# Designing a minibinder for an Enterococcus flavodoxin domain-containing protein

Target sequence: MALIVYGTQYGTSKQYAEELAAITGDPVIDCQQLPKELPEAHVIFVGSVYVGRMTGLKKVLQALASAKNELTIVTVGMTDSISEELVAGIHQPIAAKVAEKRITLRGCYHLQGKVNYEGLALKHKLVIKPMVAAFKKKPANELDEQAKMLLQAFDQTNANEPAIDFAALAERMK

Starting binder: SEELAAMEKLMKAYEANPGDEEASARRTAKGYKKMLRRHKARAAAAEEEDDDEDEAIEDLEGLIDALERFLNGEPVKFYQ

The two are predicted to dock like this:
Amino acid sequence: MALIVYGTQYGTSKQYAEELAAITGDPVIDCQQLPKELPEAHVIFVGSVYVGRMTGLKKVLQALASAKNELTIVTVGMTDSISEELVAGIHQPIAAKVAEKRITLRGCYHLQGKVNYEGLALKHKLVIKPMVAAFKKKPANELDEQAKMLLQAFDQTNANEPAIDFAALAERMK
Amino acid sequence: SEELAAMEKLMKAYEANPGDEEASARRTAKGYKKMLRRHKARAAAAEEEDDDEDEAIEDLEGLIDALERFLNGEPVKFYQ
């Protein structure tokens, strides 16, 4: 029995949390509606990752800080889940923050989200738009993995929809 | 708000000269550093911790880091 918590700015993590809940039967709550302290539970946190941070992570960790709760992290971002090195780079700083709070971390998982450029907050557009334009001017062999990922995420002309097997994810979390 | 107006001005400046990406990144970094200082000042003056203020600080810190890495030719850890 778990509580699924989502943190999202653009809605993808909410959708993913709800699809996971449809399989597991667990209740779902927005991280913004968390009480300051949770009763004893297993929390599955589905949160969007961008600009080096996971949306709502601080609020979730605060709610768990004095509880006998276990935490499963599900990050949602542009990185393809096949990119094991990049996924580990996403998870390692989060795991360090969880350990700092002495919360039991059951696992970390990553799901590829889809980002609609037009739906980004202006604050993020101001950073991304010139970077994408600059990276597009460079040959592919001059781009690092992060730059390639950014270009792929924002090239909507032939972008594939992420295919997520929520049943397989739920099974892995057991 | 004052921050929204500042961001709209930065976007307008970029749209007027989109081929100069480094100039846009420098202007945005400068503007976001000013916003960050104001958020940090409010957080330091507050009697209680404000989660929304802390999130704004962390968001701006990440965006500024991404801009500075871009300007320095370093790998940008923006969207992960």
């Amino acid at each position: 029995m778990a509580l699924i918590v989502y943190g999202t700015q653009y809605g993808t993590s909410k959708q993913y949390a709800e699809e996971l809940a449809a399989i597991t039967g667990d209740p779902v709550i927005d991280c913004q509606q968390l009480p300051k302290e949770l009763p004893e539970a297993h929390v599955i946190f589905v949160g969007s990752v961008y600009v080096g941070r996971m949306t709502g992570l601080k609020k979730v960790l605060q709610a768990l800080a004095s509880a006998k709760n276990e935490l499963t992290i599900v990050t949602v971002g542009m990185t393809d889940s096949i990119s094991e090195e990049l996924v580990a780079g996403i998870h390692q700083p989060i795991a360090a923050k969880v350990a700092e709070k002495r919360i039991t971390l059951r696992g970390c998982y990553h799901l590829q989200g889809k980002v609609n450029y037009e739906g980004l907050a202006l604050k993020h557009k101001l950073v991304i738009k010139p970077m994408v334009a600059a990276f597009k001017k460079k040959p592919a062999n001059e781009l690092d993995e992060q730059a390639k990922m950014l270009l792929q995420a924002f090239d909507q002309t032939n972008a594939n929809e992420p295919a997520i097997d929520f049943a397989a994810l739920a099974e892995r979390m057991k | 708000s004052e921050e929204l107006a500042a961001m709209e001005k930065l976007m307008k400046a970029y749209e007027a000269n989109p081929g100069d990406e480094e100039a846009s990144a420098r202007r945005t970094a400068k503007g976001y550093k000013k916003m960050l200082r104001r958020h940090k000042a409010r957080a330091a003056a507050a009697e209680e911790e404000d989660d929304d203020e802390d999130e704004a600080i962390e968001d701006l810190e990440g965006l500024i880091d991404a801009l500075e890495r871009f300007l320095n030719g370093e790998p940008v850890k923006f969207y992960q």

All structures and outcomes here are computed from predicted models of the interface, and none is measured.

## The binder's tail and helices

Problem: What does E15Q + V76I + F78I do, in helix 1 and the C-terminal tail?

Solution: Computed binding holds level, so the starting binder remains the working design. Binder I76 adds target F135 to its M131 contact, while I78 loses the phenylalanine's packing on target V51, V127 and I128 and its backbone hydrogen bond. Position 15 has little contact either way.

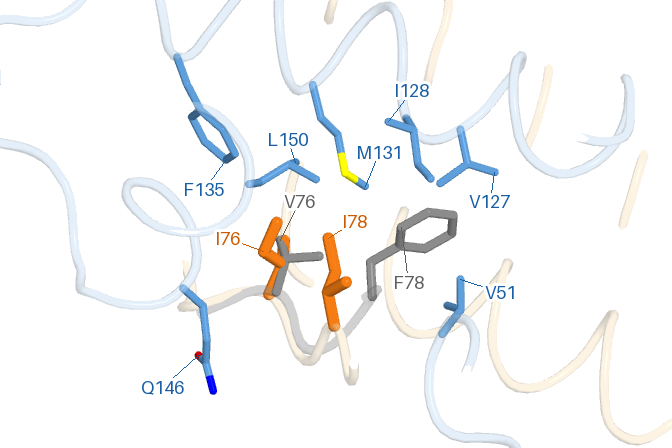
F78I and V76I near target V51, M131 and F135, with old side chains gray, new ones orange and target residues blue. In every panel, a dashed line is a polar contact in that particular model; the description keeps to bonds found in a majority of the models.

Problem: What if a helix 3 acid is lengthened by D59E?

Solution: Predicted binding is essentially unchanged, and D59 stays. Either acid forms a salt bridge with target K123 and a hydrogen bond with H124, suggesting that length matters little here.

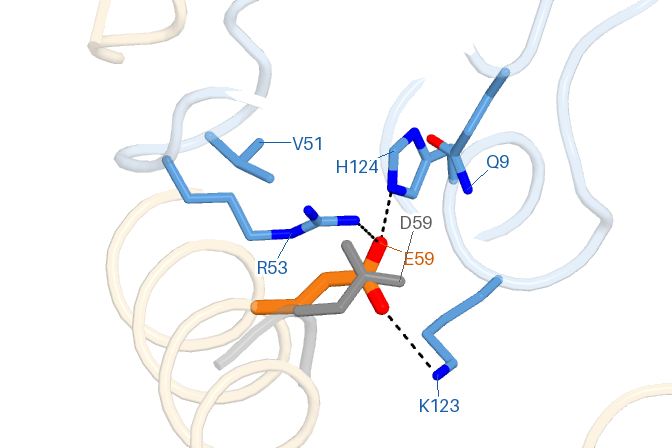
D59E near target R53, K123 and H124.

Problem: How does E49V + F78A + Y79W fare in the binder's loops?

Solution: It ties in silico and is set aside. Binder V49 loses a salt bridge to target K58, A78 loses the ring's packing, and W79 rests on target Y50 and V51 instead of Y50, M78 and I128. The contacts do not explain why these losses are tolerated.

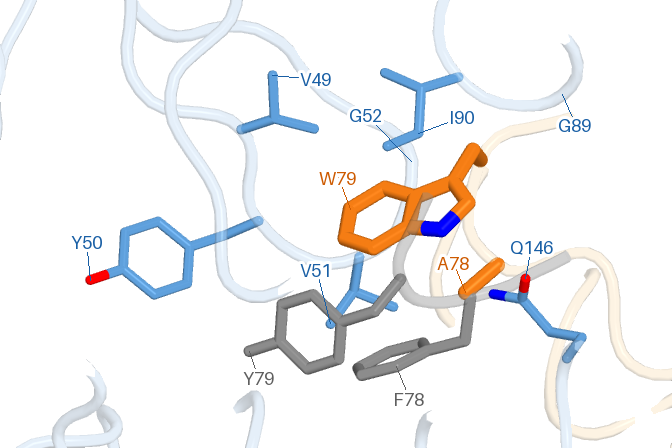
Y79W and F78A near target Y50, V51 and G52, with the old binder laid onto the new pose.

Problem: What comes of Y14F + E21R + L60I, one in each helix?

Solution: Computed binding barely moves, and none is kept. Binder F14 covers target K129 and P130 as tyrosine does, and position 60 hardly participates. Binder R21 loses the salt bridge to target K137 but still lies against P130, A133 and A134, so that charge pair may be dispensable.

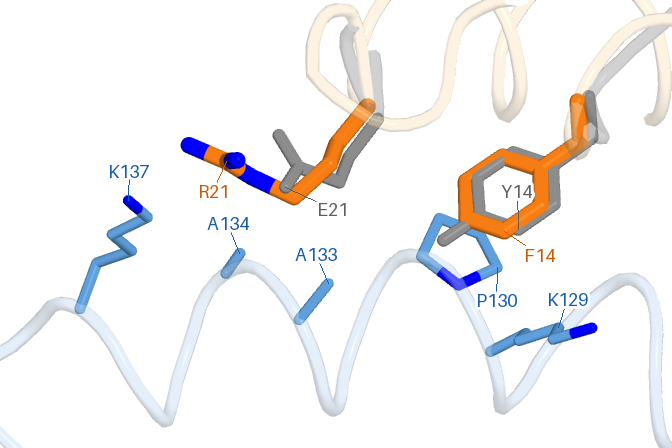
E21R and Y14F near target K129, P130 and K137.

## The binder's C-terminus and acidic residues

Problem: What does Q80M do at the C-terminus?

Solution: It is predicted to boost binding and joins the working design. Both residues hydrogen-bond through their backbone to target M78 and T79, but glutamine lies against I90, whereas methionine nestles among Y50, L120 and I128. A flexible, nonpolar side chain probably suits this hydrophobic patch better than an amide.

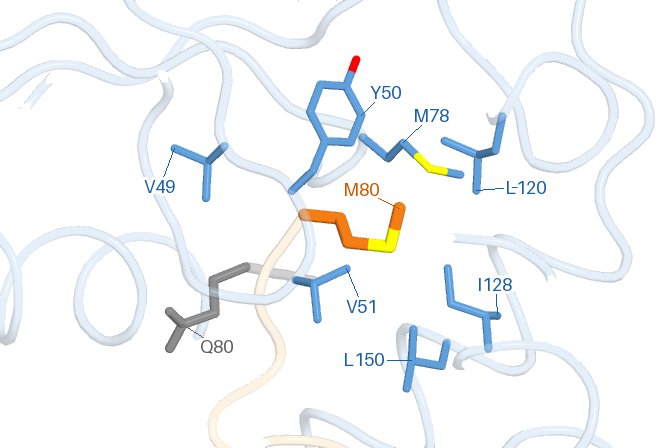
Q80M near target Y50, M78, L120 and I128.

Problem: With binder M80 present, how does D59E fare?

Solution: It makes no clear difference in silico and is dropped. Both acids now pair with target R53 and K123. Glutamate adds packing and a hydrogen bond to target H124, without evident benefit.

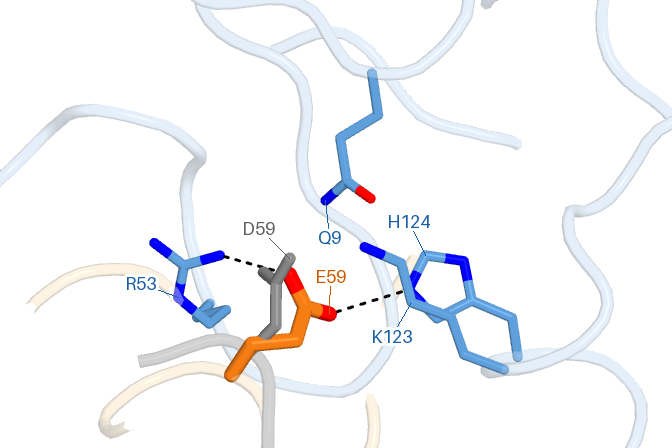
D59E beside target R53, K123 and H124.

Problem: What follows from E21P + D54E + M80Q, in helix 2, helix 3 and the tail?

Solution: Computed binding goes down, so the working design stands. Binder E54 gains a salt bridge to target K58, while P21 loses one to K137. Binder Q80 keeps only target Y50, giving up L120, I128 and the backbone hydrogen bonds. Undoing Q80M is a likely cause, though not isolated here.

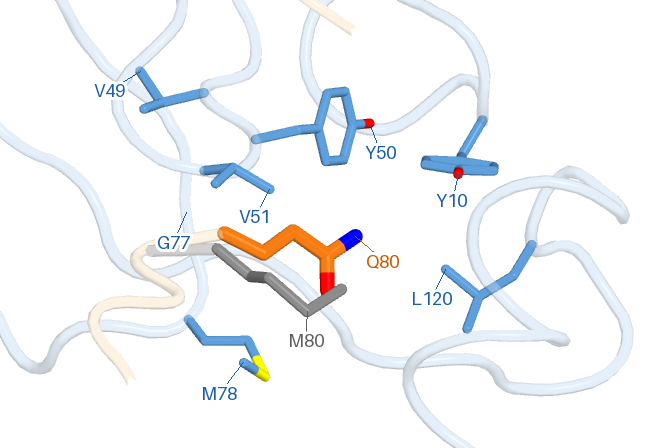
M80Q near target Y50, M78 and L120.

## Helix 3 and the tail's aromatic positions

Problem: How does D51E + E58L + F78H affect helix 3 and the tail?

Solution: The candidate underperforms in silico and is discarded. Binder E51 preserves the salt bridge to target K59, but L58 cannot keep the one to R53. The more polar H78 leaves target I128 and L150 for G52 and G89, and neighboring binder Y79 loses its hold on G52, G89 and I90. Either disruption could be responsible.

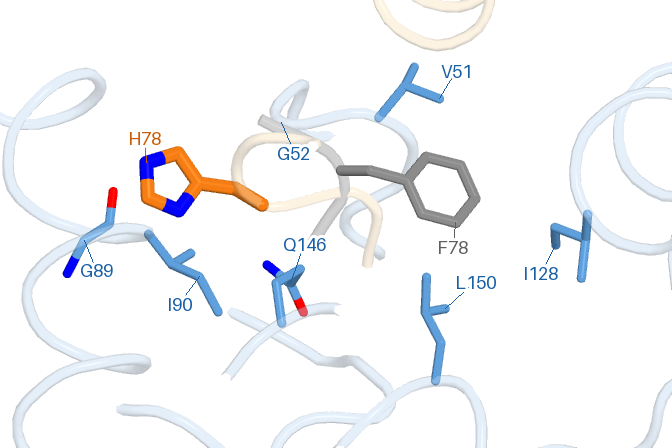
F78H near target G52, G89, I128 and L150.

Problem: What about L67Y + V76A + Y79H, in the same regions?

Solution: It is predicted to bind more weakly and is not kept. Binder Y67 retains target V127 and adds a hydrogen bond to the L126 backbone, while H79 stays on G89 and I90 but leaves Q146. The small A76 only grazes target M131, so lost nonpolar coverage may contribute.

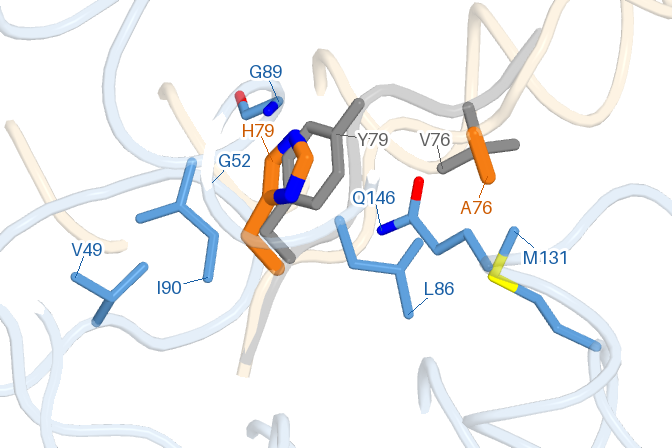
Y79H and V76A near target G89, I90 and M131.

Problem: What happens with M7Q + D51L + F78L, in helix 1, helix 3 and the tail?

Solution: This candidate outperforms in silico, and all three substitutions enter the working design. Binder Q7 keeps methionine's contacts with target L122, K123 and L126. Binder L51 trades a salt bridge for packing against target K58 and K59, whose side chains have nonpolar stems, while binder D52 and D54 take up salt bridges to those lysines. Binder L78 moves from target I128 and L150 to V51, with a backbone hydrogen bond to Q146. No substitution can be credited alone.

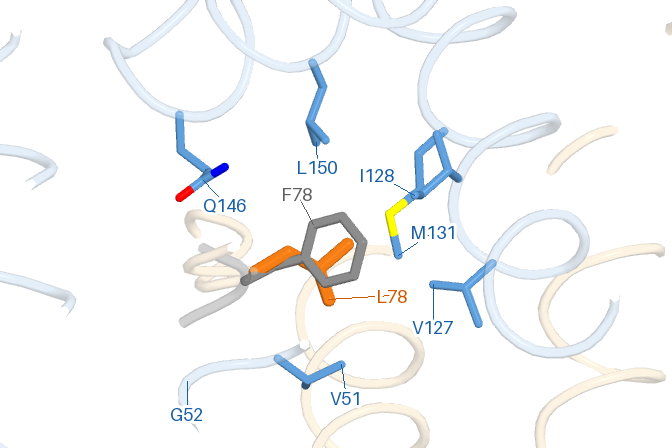
F78L near target V51, I128, Q146 and L150.

Problem: Where does E58N + F70H + Y79R lead, in helix 3 and the tail?

Solution: It is predicted to diminish binding and is left behind. Neutral binder N58 loses salt bridges to target K58 and K97, and H70 keeps M131 but exchanges A134 and F135 for P130. Binder R79 reaches target P93 but loses the backbone pairing with V51. The missing acid or the added polarity could be the cost.

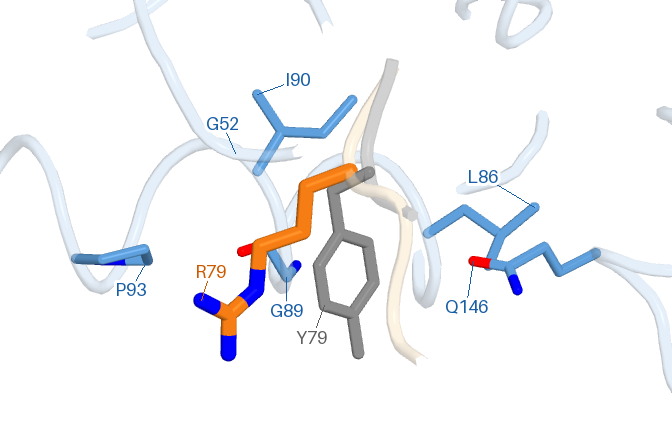
Y79R near target G52, G89, I90 and P93.

## Along the binder's helices and back to the tail

Problem: What does D59M + F70H + M80R do to helix 3 and the C-terminus?

Solution: Computed binding goes down sharply, and the candidate is discarded. Its placement is too uncertain to assign new contacts. It removes the acid paired with target R53 and K123, the phenyl ring on M131, A134 and F135, and the methionine beside L120, so the losses may compound.

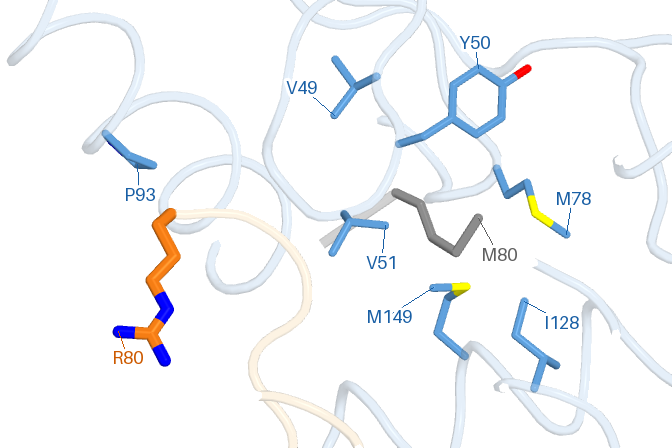
M80R near target Y50, M78 and I128, with the variant laid onto the earlier design's pose.

Problem: How does E21H + G62A + Y79M perform, in helix 2, helix 3 and the tail?

Solution: Predicted binding is much the same, so nothing carries forward. Binder H21 loses the salt bridge to target K137, and A62 adds packing on V51 and R53. Binder M79 preserves tyrosine's backbone bonds and its contacts with target G89 and I90, suggesting that a ring is optional.

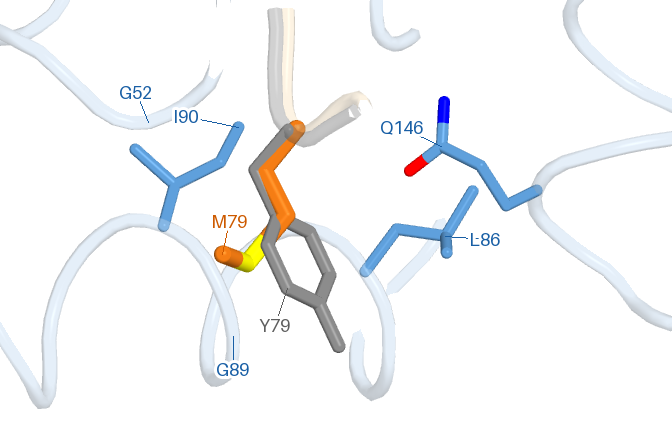
Y79M near target G52, G89 and I90.

Problem: What does M80R do by itself?

Solution: The binder is predicted to bind more weakly, so M80 stays. Arginine retains the backbone bonds to target M78 and T79 but abandons Y50, L120 and I128 for I90, like the starting glutamine. This supports the inference that methionine's advantage is hydrophobic packing.

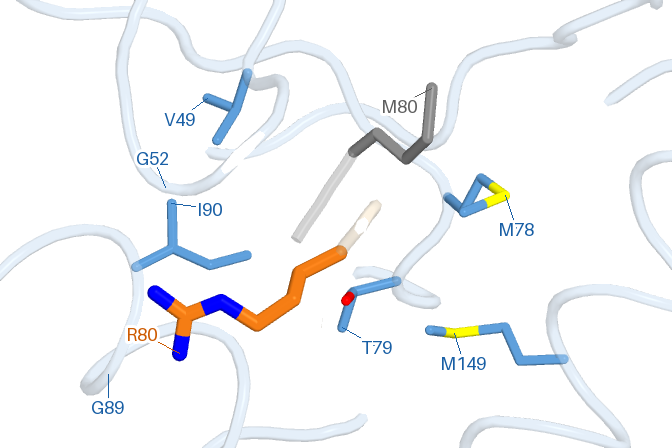
M80R near target M78, T79 and I90.

Problem: What about F70L alone, in helix 3?

Solution: It draws level in silico, and F70 stays. Leucine keeps target M131 and exchanges A134 and F135 for P130. Histidine makes the same exchange, so that shift alone probably does not explain the decline with E58N + F70H + Y79R.

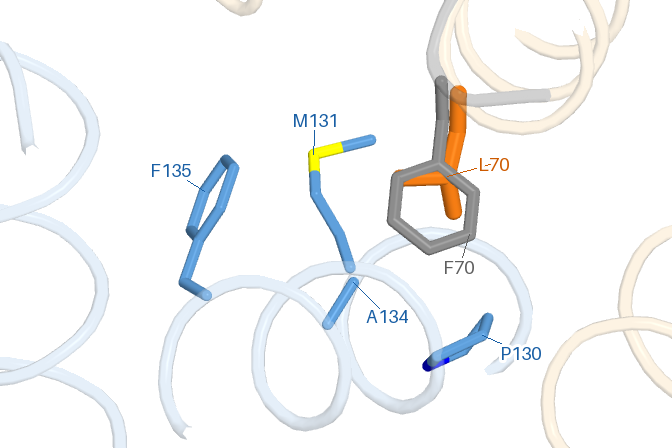
F70L near target P130, M131, A134 and F135.

Problem: What results from E21P + V76P + Y79F, in helix 2 and the tail?

Solution: Computed binding stays about even, and none is adopted. Binder P21 keeps its packing without the salt bridge to target K137, and P76 covers M131 and F135 as valine does. Binder F79 loses its backbone bonds and only brushes the target, a loss whose small effect the contacts leave unexplained.

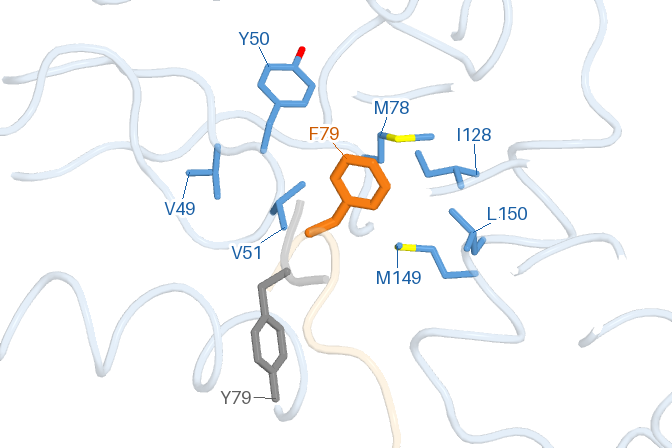
Y79F near target V49, Y50 and V51.

## What this target wants from a binder

The best design carries M7Q + D51L + F78L + Q80M. It far outperforms the starting binder in silico, with a confidently predicted interface.

Final binder: SEELAAQEKLMKAYEANPGDEEASARRTAKGYKKMLRRHKARAAAAEEEDLDEDEAIEDLEGLIDALERFLNGEPVKLYM

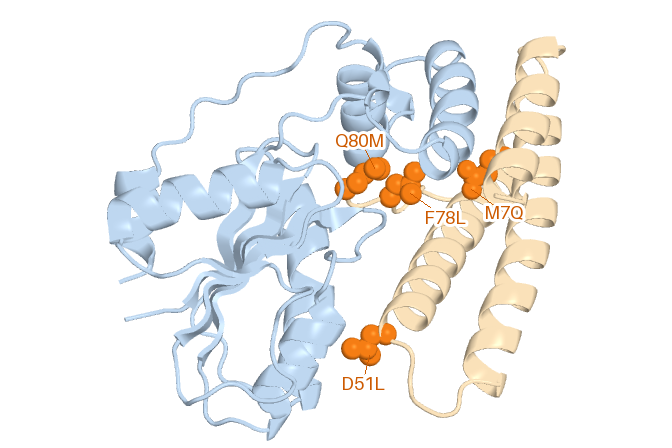
The whole final complex, with the target pale blue, the binder pale orange and side chains that differ from the start as orange spheres.

Most clearly, the predictions favor methionine at binder position 80, filling the patch at target Y50, L120 and I128 while its backbone pairs with M78 and T79. Avoid glutamine or arginine there.

They also favor acids at binder 58 and 59, facing target R53, K58, K97 and K123, with either aspartate or glutamate serving at 59. Every candidate removing one of these acids underperforms, though always alongside other substitutions. The same caveat applies to avoiding histidine at binder 70, 78 or 79, arginine at 79 and alanine at 76. Largely nonpolar side chains suit these positions in the models: F or L at 70 and V, I or P at 76, against target M131, and Y or M at 79, against G89 and I90. Binder Q7, L51 and L78 are favored as a set.

Binder L10, M11, Y14, Y32, L63 and L67 supply nonpolar cover for the target helix from L122 to P130, although their individual importance is not established. Binder position 21 appears permissive, and the predictions do not require its salt bridge to target K137.